# Antibody Fv variants against a YCII-related domain-containing protein

The target is a YCII-related domain-containing protein from Nocardioidaceae.

Target sequence: MALVAVVYAYNDLPDVRAEHLDAHRGFLGSQDTLVLSGPTSDGSALLVFEGEIATVEAILDDDPFLAAGLIKERRIFEWTPVLGSWKSQLGL

Starting Fv, numbered sequentially along each chain: VH: EVQLVQSGAEVKKPGASVKVSCKASGYNLTDLNIHWVRQAPGQGLEWIGGITMKIGYPIYRRKFQGRVTMTADTSTSTVYMELSSLRSEDTAVYYCARYGFNRLDYWGQGTLVTVSS VL: DVQVTQSPSSLSASVGDRVTITCRSSQSLPPESQKGLLSWYLHKPGKAPQLLIYEASNRASGVPDRFSGSGSGTDFTLTISSLQPEDFATYYCMQKFLTQSTFGQGTKVEIK

Structure prediction before any mutation:
Amino acid sequence: MALVAVVYAYNDLPDVRAEHLDAHRGFLGSQDTLVLSGPTSDGSALLVFEGEIATVEAILDDDPFLAAGLIKERRIFEWTPVLGSWKSQLGL
Amino acid sequence: EVQLVQSGAEVKKPGASVKVSCKASGYNLTDLNIHWVRQAPGQGLEWIGGITMKIGYPIYRRKFQGRVTMTADTSTSTVYMELSSLRSEDTAVYYCARYGFNRLDYWGQGTLVTVSS
Amino acid sequence: DVQVTQSPSSLSASVGDRVTITCRSSQSLPPESQKGLLSWYLHKPGKAPQLLIYEASNRASGVPDRFSGSGSGTDFTLTISSLQPEDFATYYCMQKFLTQSTFGQGTKVEIK
């Protein structure tokens, strides 16, 4: 399984984020290749997809958060899990 | 709303391939995510995989990787599932369904594929 | 591989009975995450499957309120509060885990 990790850094626009949060969650919920997503303690978000970088970029270009100007930076990495109890339990 | 119409029944020999189509109609179809599910005689439902219409990126159940290929044609709003190296155990009704929010809400009518010597 | 086990495999009941079907997943995610990944389906011979319950407890549009879902973690239940003649069918749960989906083996409900 090929995995892609994405880190969103947000512009400081809390009202914009609140206004678009439901649409953003709806958008992510429609993605069958989304493995995990969630906020980080520094206000960023971490997302993990199955697939390739180019495919994940094409998916996330339609994220309502991007169109709303909320995304300051979108960092995308191919990710290879090596260790951890979830690696064997998830069959990664 | 969304309607999914599948191609007709197929009879195949072991070792052949089958390609089933699923044509979508209704509202904006470029965002559709279509999954495939089958039911062999006397068996339960079995998930096979899915594909996004717009991007054409497939996911497959691990059991079927190497034998299944899913493709999408946005110009005709149609997805295809091809299963190769057919065996008698692949005899089943094959359904396409729309995926959204971790569920399958609209289903095609089903396509019977029979694999016999 | 995620395994999803339904209980019972079959049952017989009379019209008006309360019926419960259980679904257990082998995966171990946080309970709220796993709840969001579980759905229930009804399947009758000769017809396409029909979504009944999504996110463990939400009825799909047009599904009668006699159908309800509950549970969290690895254990989930579908309840039919007063069985009707049209409820004769096979019922399936489906659990998504990562990008893979798995149906339970099914529960056939027969009307006496």

All structures and effects on binding described here are computed predictions, not laboratory measurements.

## Trial 1

Heavy-chain Asp31Trp + Thr52Asn + light-chain Thr99Ser is predicted to be strongly beneficial and becomes the working design. Whereas Asp31 has no consistent contact, Trp31 rests against target Ala23, Gly26, Phe27 and Pro64, and its backbone hydrogen-bonds to target Ser30. Thr52 only grazes target Asp32, while Asn52 hydrogen-bonds to target Gln31. Ser99 gives up threonine's packing against target Thr33 and Glu50 but keeps the Glu50 hydrogen bond and adds a backbone one. The indole plausibly suits its largely nonpolar helical patch, although the mutations' contributions cannot be separated.

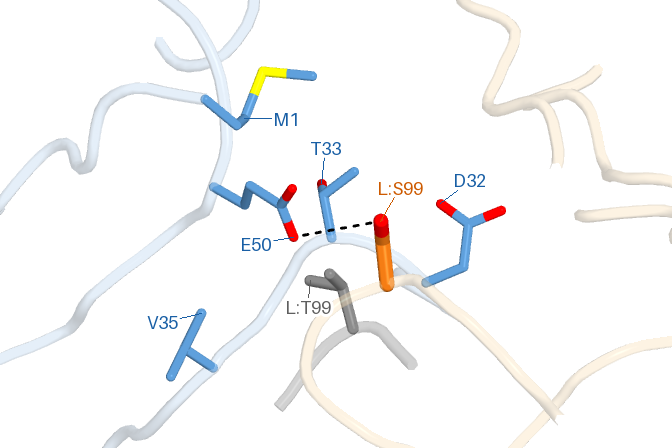
Light-chain Thr99Ser is shown with the old side chain gray, the new one orange, and target residues including Thr33 and Glu50 blue. Each close-up shows one of several predicted models, with close polar atoms joined by dashes; some don't hold up in repeat predictions, and the text doesn't count them.

## Trial 2

Heavy-chain Tyr57Arg + Tyr99Leu + light-chain Pro30Ser falls far behind the working design in the prediction. Beforehand, Tyr57 contacts target Thr55, Tyr99 contacts target Ser30 and Asp32, and Pro30 lies against target Trp86. The variant cannot be placed reliably on the target. Lost ring packing may contribute, but no single mutation can be blamed.

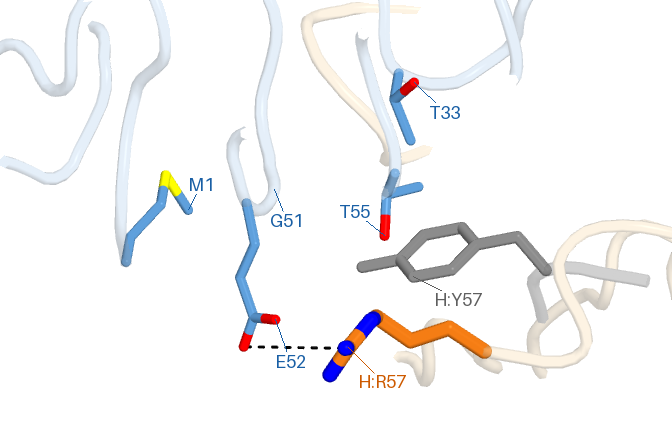
Heavy-chain Tyr57Arg is shown near target Thr33, Glu52 and Thr55.

## Trial 3

Heavy-chain Tyr57Ser is predicted to be neutral and is not retained. Serine scarcely reaches target Thr55, against which tyrosine packs. Meanwhile, heavy-chain Trp31 exchanges packing against target Gly26, Phe27 and Pro64 for Ser30, and heavy-chain Thr30 picks up target Phe27 and Ser30. Either the tyrosine contributes little or this rearrangement compensates.

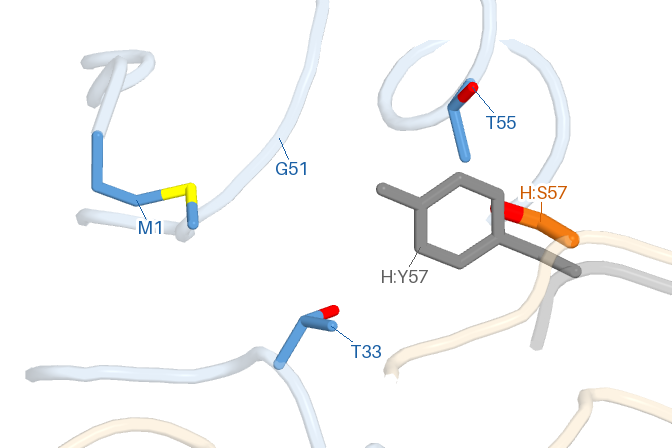
Heavy-chain Tyr57Ser is shown with target Thr33, Gly51 and Thr55.

## Trial 4

Heavy-chain Lys54Gly is predicted to destabilize the complex severely. Lysine lies against target Asp62 and forms a salt bridge with it, whereas glycine makes no lasting contact. Loss of the charge pair probably matters, and glycine may also loosen CDR-H2.

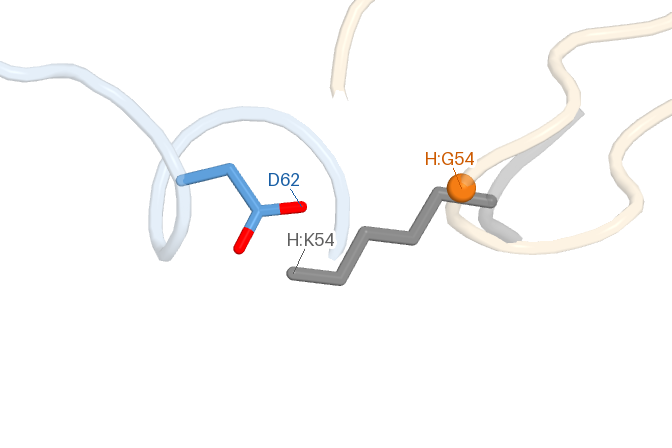
Heavy-chain Lys54Gly is shown beside target Asp62.

## Trial 5

Heavy-chain Trp31Tyr + Asn52Ile + light-chain Leu98His greatly underperforms in silico. These mutations replace the indole on the target's Phe27 patch, the amide bonded to target Gln31, and the leucine against target Val35. Isoleucine's side chain cannot hydrogen-bond, which may contribute, but without a dependable model of the complex the cause is unresolved.

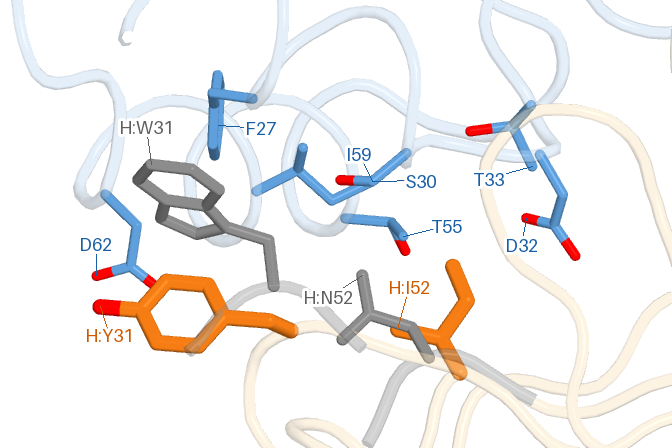
Heavy-chain Trp31Tyr + Asn52Ile is shown with target Phe27, Ser30, Ile59 and Asp62.

## Trial 6

Heavy-chain His35Phe is predicted to be strongly deleterious. Histidine both packs against and hydrogen-bonds to Asp32 in a target loop, and the mutant has no credible docked arrangement. Phenylalanine preserves a ring but offers no donor, suggesting that the carboxylate needs a polar partner here.

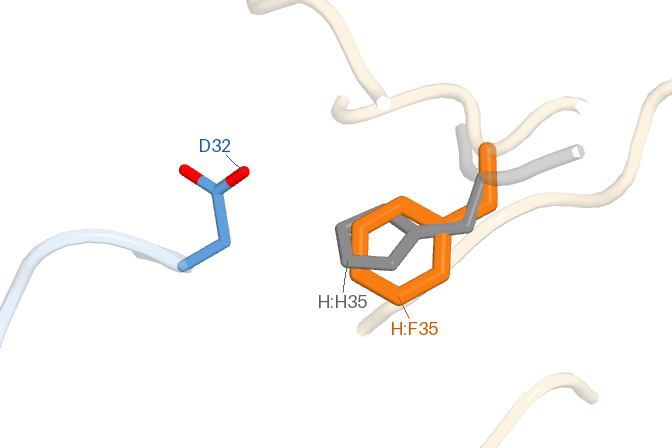
Heavy-chain His35Phe is shown beside target Asp32.

## Trial 7

Heavy-chain Asn52Ser comes out behind in the prediction. The hydrogen bond to target Gln31 disappears, probably because serine is too short to reach. Heavy-chain Trp31 also loses target Gly26, and a new contact between light-chain Leu29 and target Gln89 apparently does not compensate.

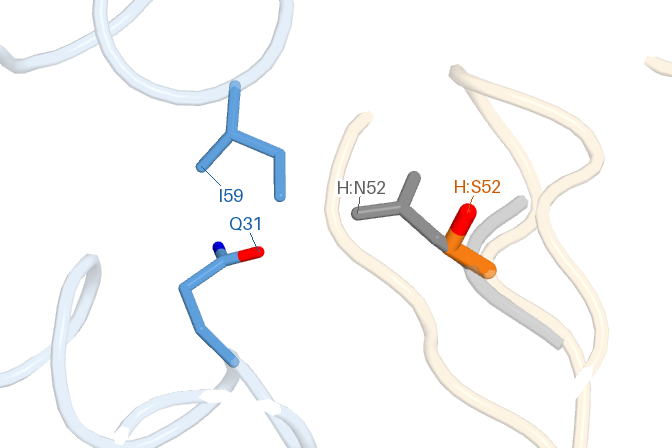
Heavy-chain Asn52Ser is shown with target Gln31 and Ile59.

## Trial 8

Light-chain Ser28Asn performs on a par with the working design in silico and is not kept. Serine only brushes target Gln89, while asparagine makes a backbone hydrogen bond to it. That bond may do little more than replace one to water.

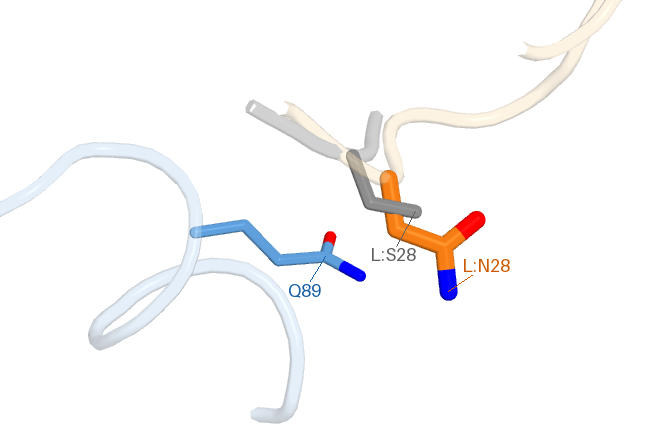
Light-chain Ser28Asn is shown beside target Gln89.

## Trial 9

Heavy-chain Lys54Ser + light-chain Pro30Ala + Phe97Met is predicted to be neutral and is not adopted. Ser54 replaces the salt bridge to target Asp62 with a hydrogen bond. Ala30 loses proline's packing against target Trp86, and Met97 loses phenylalanine's against target Gln89 and Leu90; both merely skim Gln89. Light-chain Leu98 gains target Leu92. Set against the glycine result, this suggests that an uncharged partner for Asp62 can suffice, although the accompanying mutations blur the comparison.

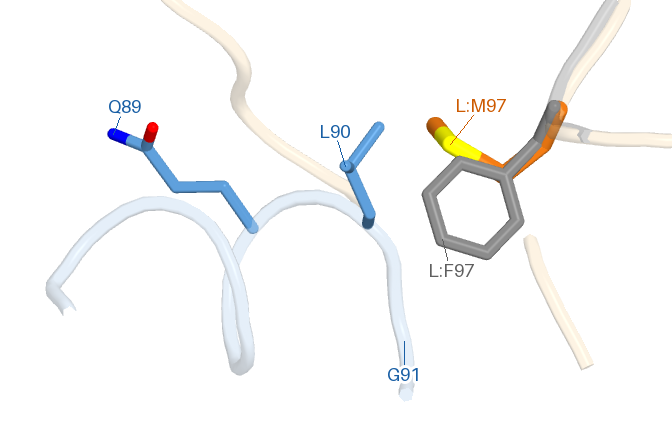
Light-chain Phe97Met is shown with target Gln89, Leu90 and Gly91.

## Trial 10

Heavy-chain His35Arg is predicted to be highly destabilizing. Histidine's fit against target Asp32 gives way to a complex that cannot be modelled with confidence. Arginine could in principle pair with aspartate, so this result and the phenylalanine one together suggest that the site needs compact geometry as well as polarity.

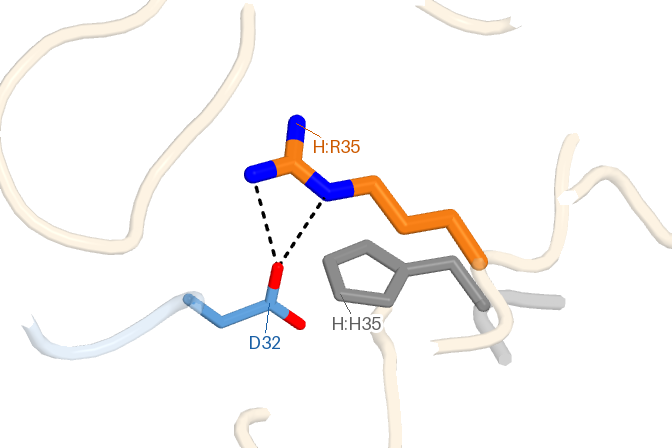
Heavy-chain His35Arg is shown beside target Asp32.

## Trial 11

Heavy-chain Trp31Val + Tyr57Ile + light-chain Ser28Leu underperforms in silico. Val31 keeps target Phe27 and the backbone bond to Ser30 but no longer covers Ala23, Gly26 or Pro64. Ile57 still contacts target Thr55, and Leu28, like serine, hardly meets target Gln89. Heavy-chain Asn52 also loses its bond to target Gln31. That loss or the smaller footprint of valine could explain the decline, but neither is isolated.

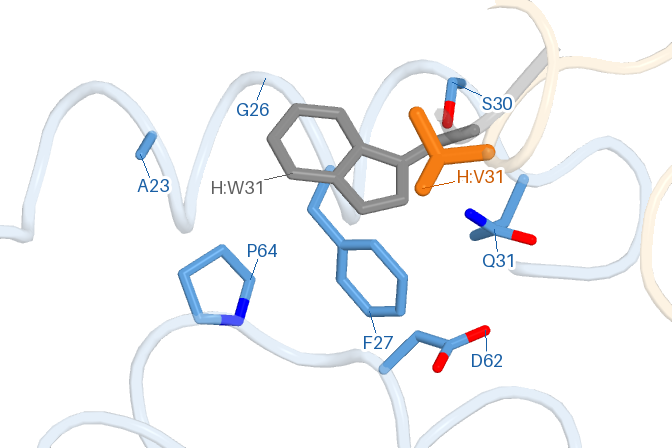
Heavy-chain Trp31Val is shown with target Ala23, Gly26, Phe27 and Pro64.

## Trial 12

Light-chain Leu98Trp is predicted to be deleterious. Leucine contacts target Val35, whereas tryptophan also reaches target Met1, Leu3, Leu90 and Leu92 and hydrogen-bonds to the Leu90 backbone. These richer contacts do not explain the outcome, and they show that a larger footprint need not improve predicted binding.

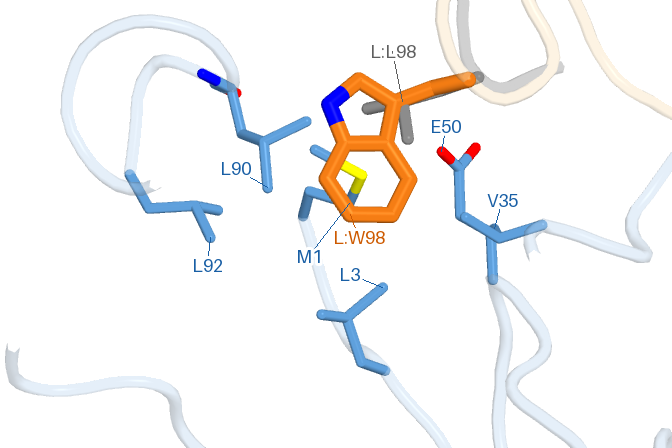
Light-chain Leu98Trp is shown among target Met1, Leu3, Val35, Leu90 and Leu92.

## Trial 13

Light-chain Ser33Ile is predicted to stabilize the complex and joins the working design. Serine has no persistent contact, while isoleucine packs against target Trp86. In addition, light-chain Leu29 gains target Gln89 and Leu90, and light-chain Gln27 hydrogen-bonds to the Gln89 backbone. A branched hydrocarbon suits the indole surface and may help seat CDR-L1 along this helix.

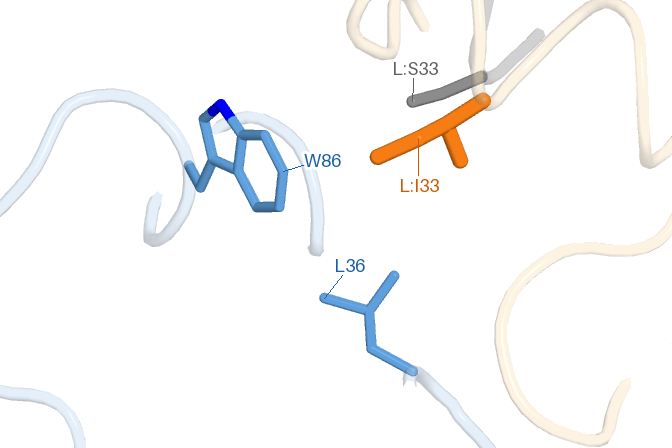
Light-chain Ser33Ile is shown with target Leu36 and Trp86.

## Trial 14

Heavy-chain Asn52Tyr outperforms the updated working design in silico and is carried forward. Tyrosine preserves the hydrogen bond to target Gln31 and adds packing against Gln31 and target Ile59. Target Asp32 gains a hydrogen bond from heavy-chain Asn33 and packing from light-chain Lys96. The bonds from heavy-chain Trp31 to target Ser30 and from light-chain Gln27 to target Gln89 are lost. The benefit plausibly comes from combining a polar tip with a ring that covers nonpolar surface.

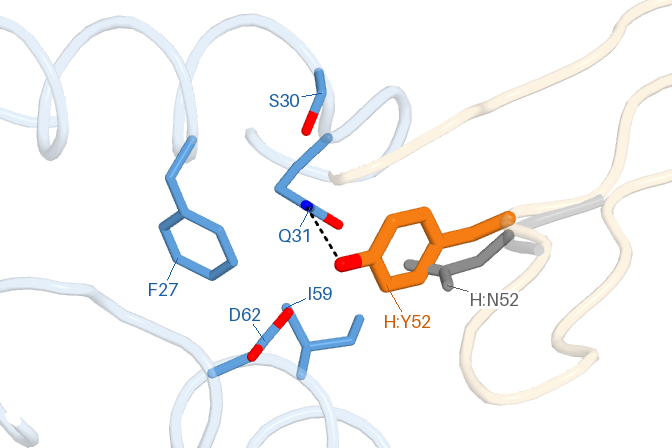
Heavy-chain Asn52Tyr is shown with target Phe27, Gln31 and Ile59.

## Trial 15

Heavy-chain Tyr57Ser, now alongside Tyr52, comes out level in the prediction and is not retained. Packing against target Thr55 again dwindles to a marginal contact, while light-chain Gln27 regains its bond to the target Gln89 backbone. Neutral results in both backgrounds suggest that the ring is dispensable.

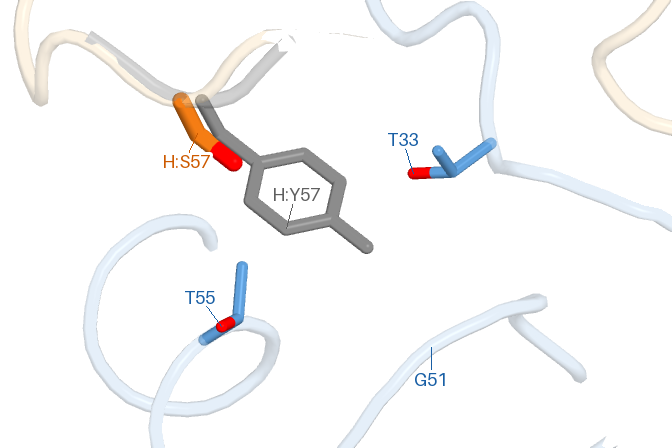
Heavy-chain Tyr57Ser is shown near target Thr33, Gly51 and Thr55.

## Trial 16

Heavy-chain Gly100Asp is predicted to be neutral, leaving the working design unchanged. Glycine grazes target Gly29, and aspartate only grazes target Gly29 and Ser30. The added carboxylate appears to find neither a partner nor an obstacle.

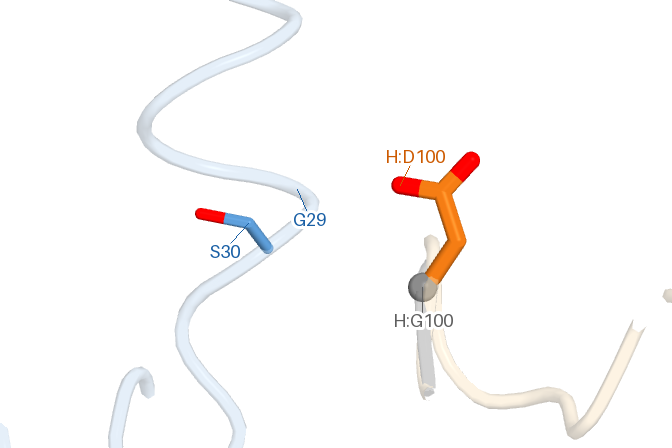
Heavy-chain Gly100Asp is shown with target Gly29 and Ser30.

## Final design

The best design is that of trial 14, which comes out far ahead of the start in the prediction and has a confidently modelled interface. Relative to the start, it carries heavy-chain Asp31Trp + Thr52Tyr + light-chain Ser33Ile + Thr99Ser.

Final sequence: VH: EVQLVQSGAEVKKPGASVKVSCKASGYNLTWLNIHWVRQAPGQGLEWIGGIYMKIGYPIYRRKFQGRVTMTADTSTSTVYMELSSLRSEDTAVYYCARYGFNRLDYWGQGTLVTVSS VL: DVQVTQSPSSLSASVGDRVTITCRSSQSLPPEIQKGLLSWYLHKPGKAPQLLIYEASNRASGVPDRFSGSGSGTDFTLTISSLQPEDFATYYCMQKFLSQSTFGQGTKVEIK

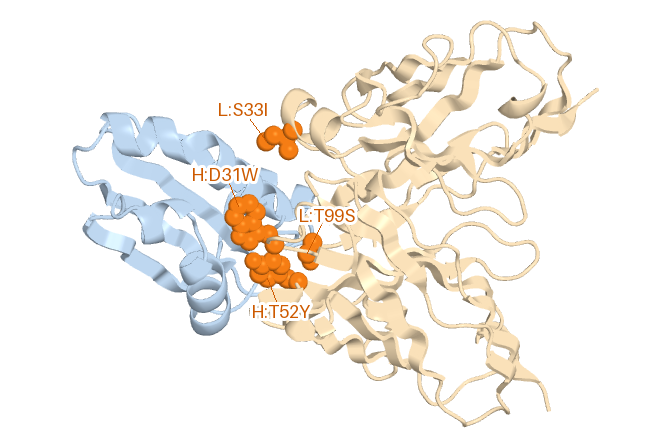
The final complex is shown with the target pale blue, the binder pale orange, and side chains that differ from the start as orange spheres.

## What the predictions favor

Around the target's Gln31–Asp32 loop, the predictions favor well-fitted polar rings: histidine at heavy-chain 35 for Asp32, and tyrosine at heavy-chain 52 for Gln31 and nearby target Ile59. Target Asp62 appears to need a polar partner at heavy-chain 54, either lysine or possibly serine.

On the target's helices, the predictions favor nonpolar packing, with isoleucine at light-chain 33 against Trp86 and tryptophan at heavy-chain 31 across the Phe27 patch. Support for that tryptophan, as for light-chain Ser99 bonding to target Glu50, comes only from combined mutations. Heavy-chain 57 and 100 and light-chain 28 tolerate the single substitutions tried, without predicted gain.

The changes to avoid, according to the predictions, are phenylalanine or arginine at heavy-chain 35, glycine at heavy-chain 54, shortening heavy-chain 52 to serine, and enlarging light-chain Leu98 to tryptophan.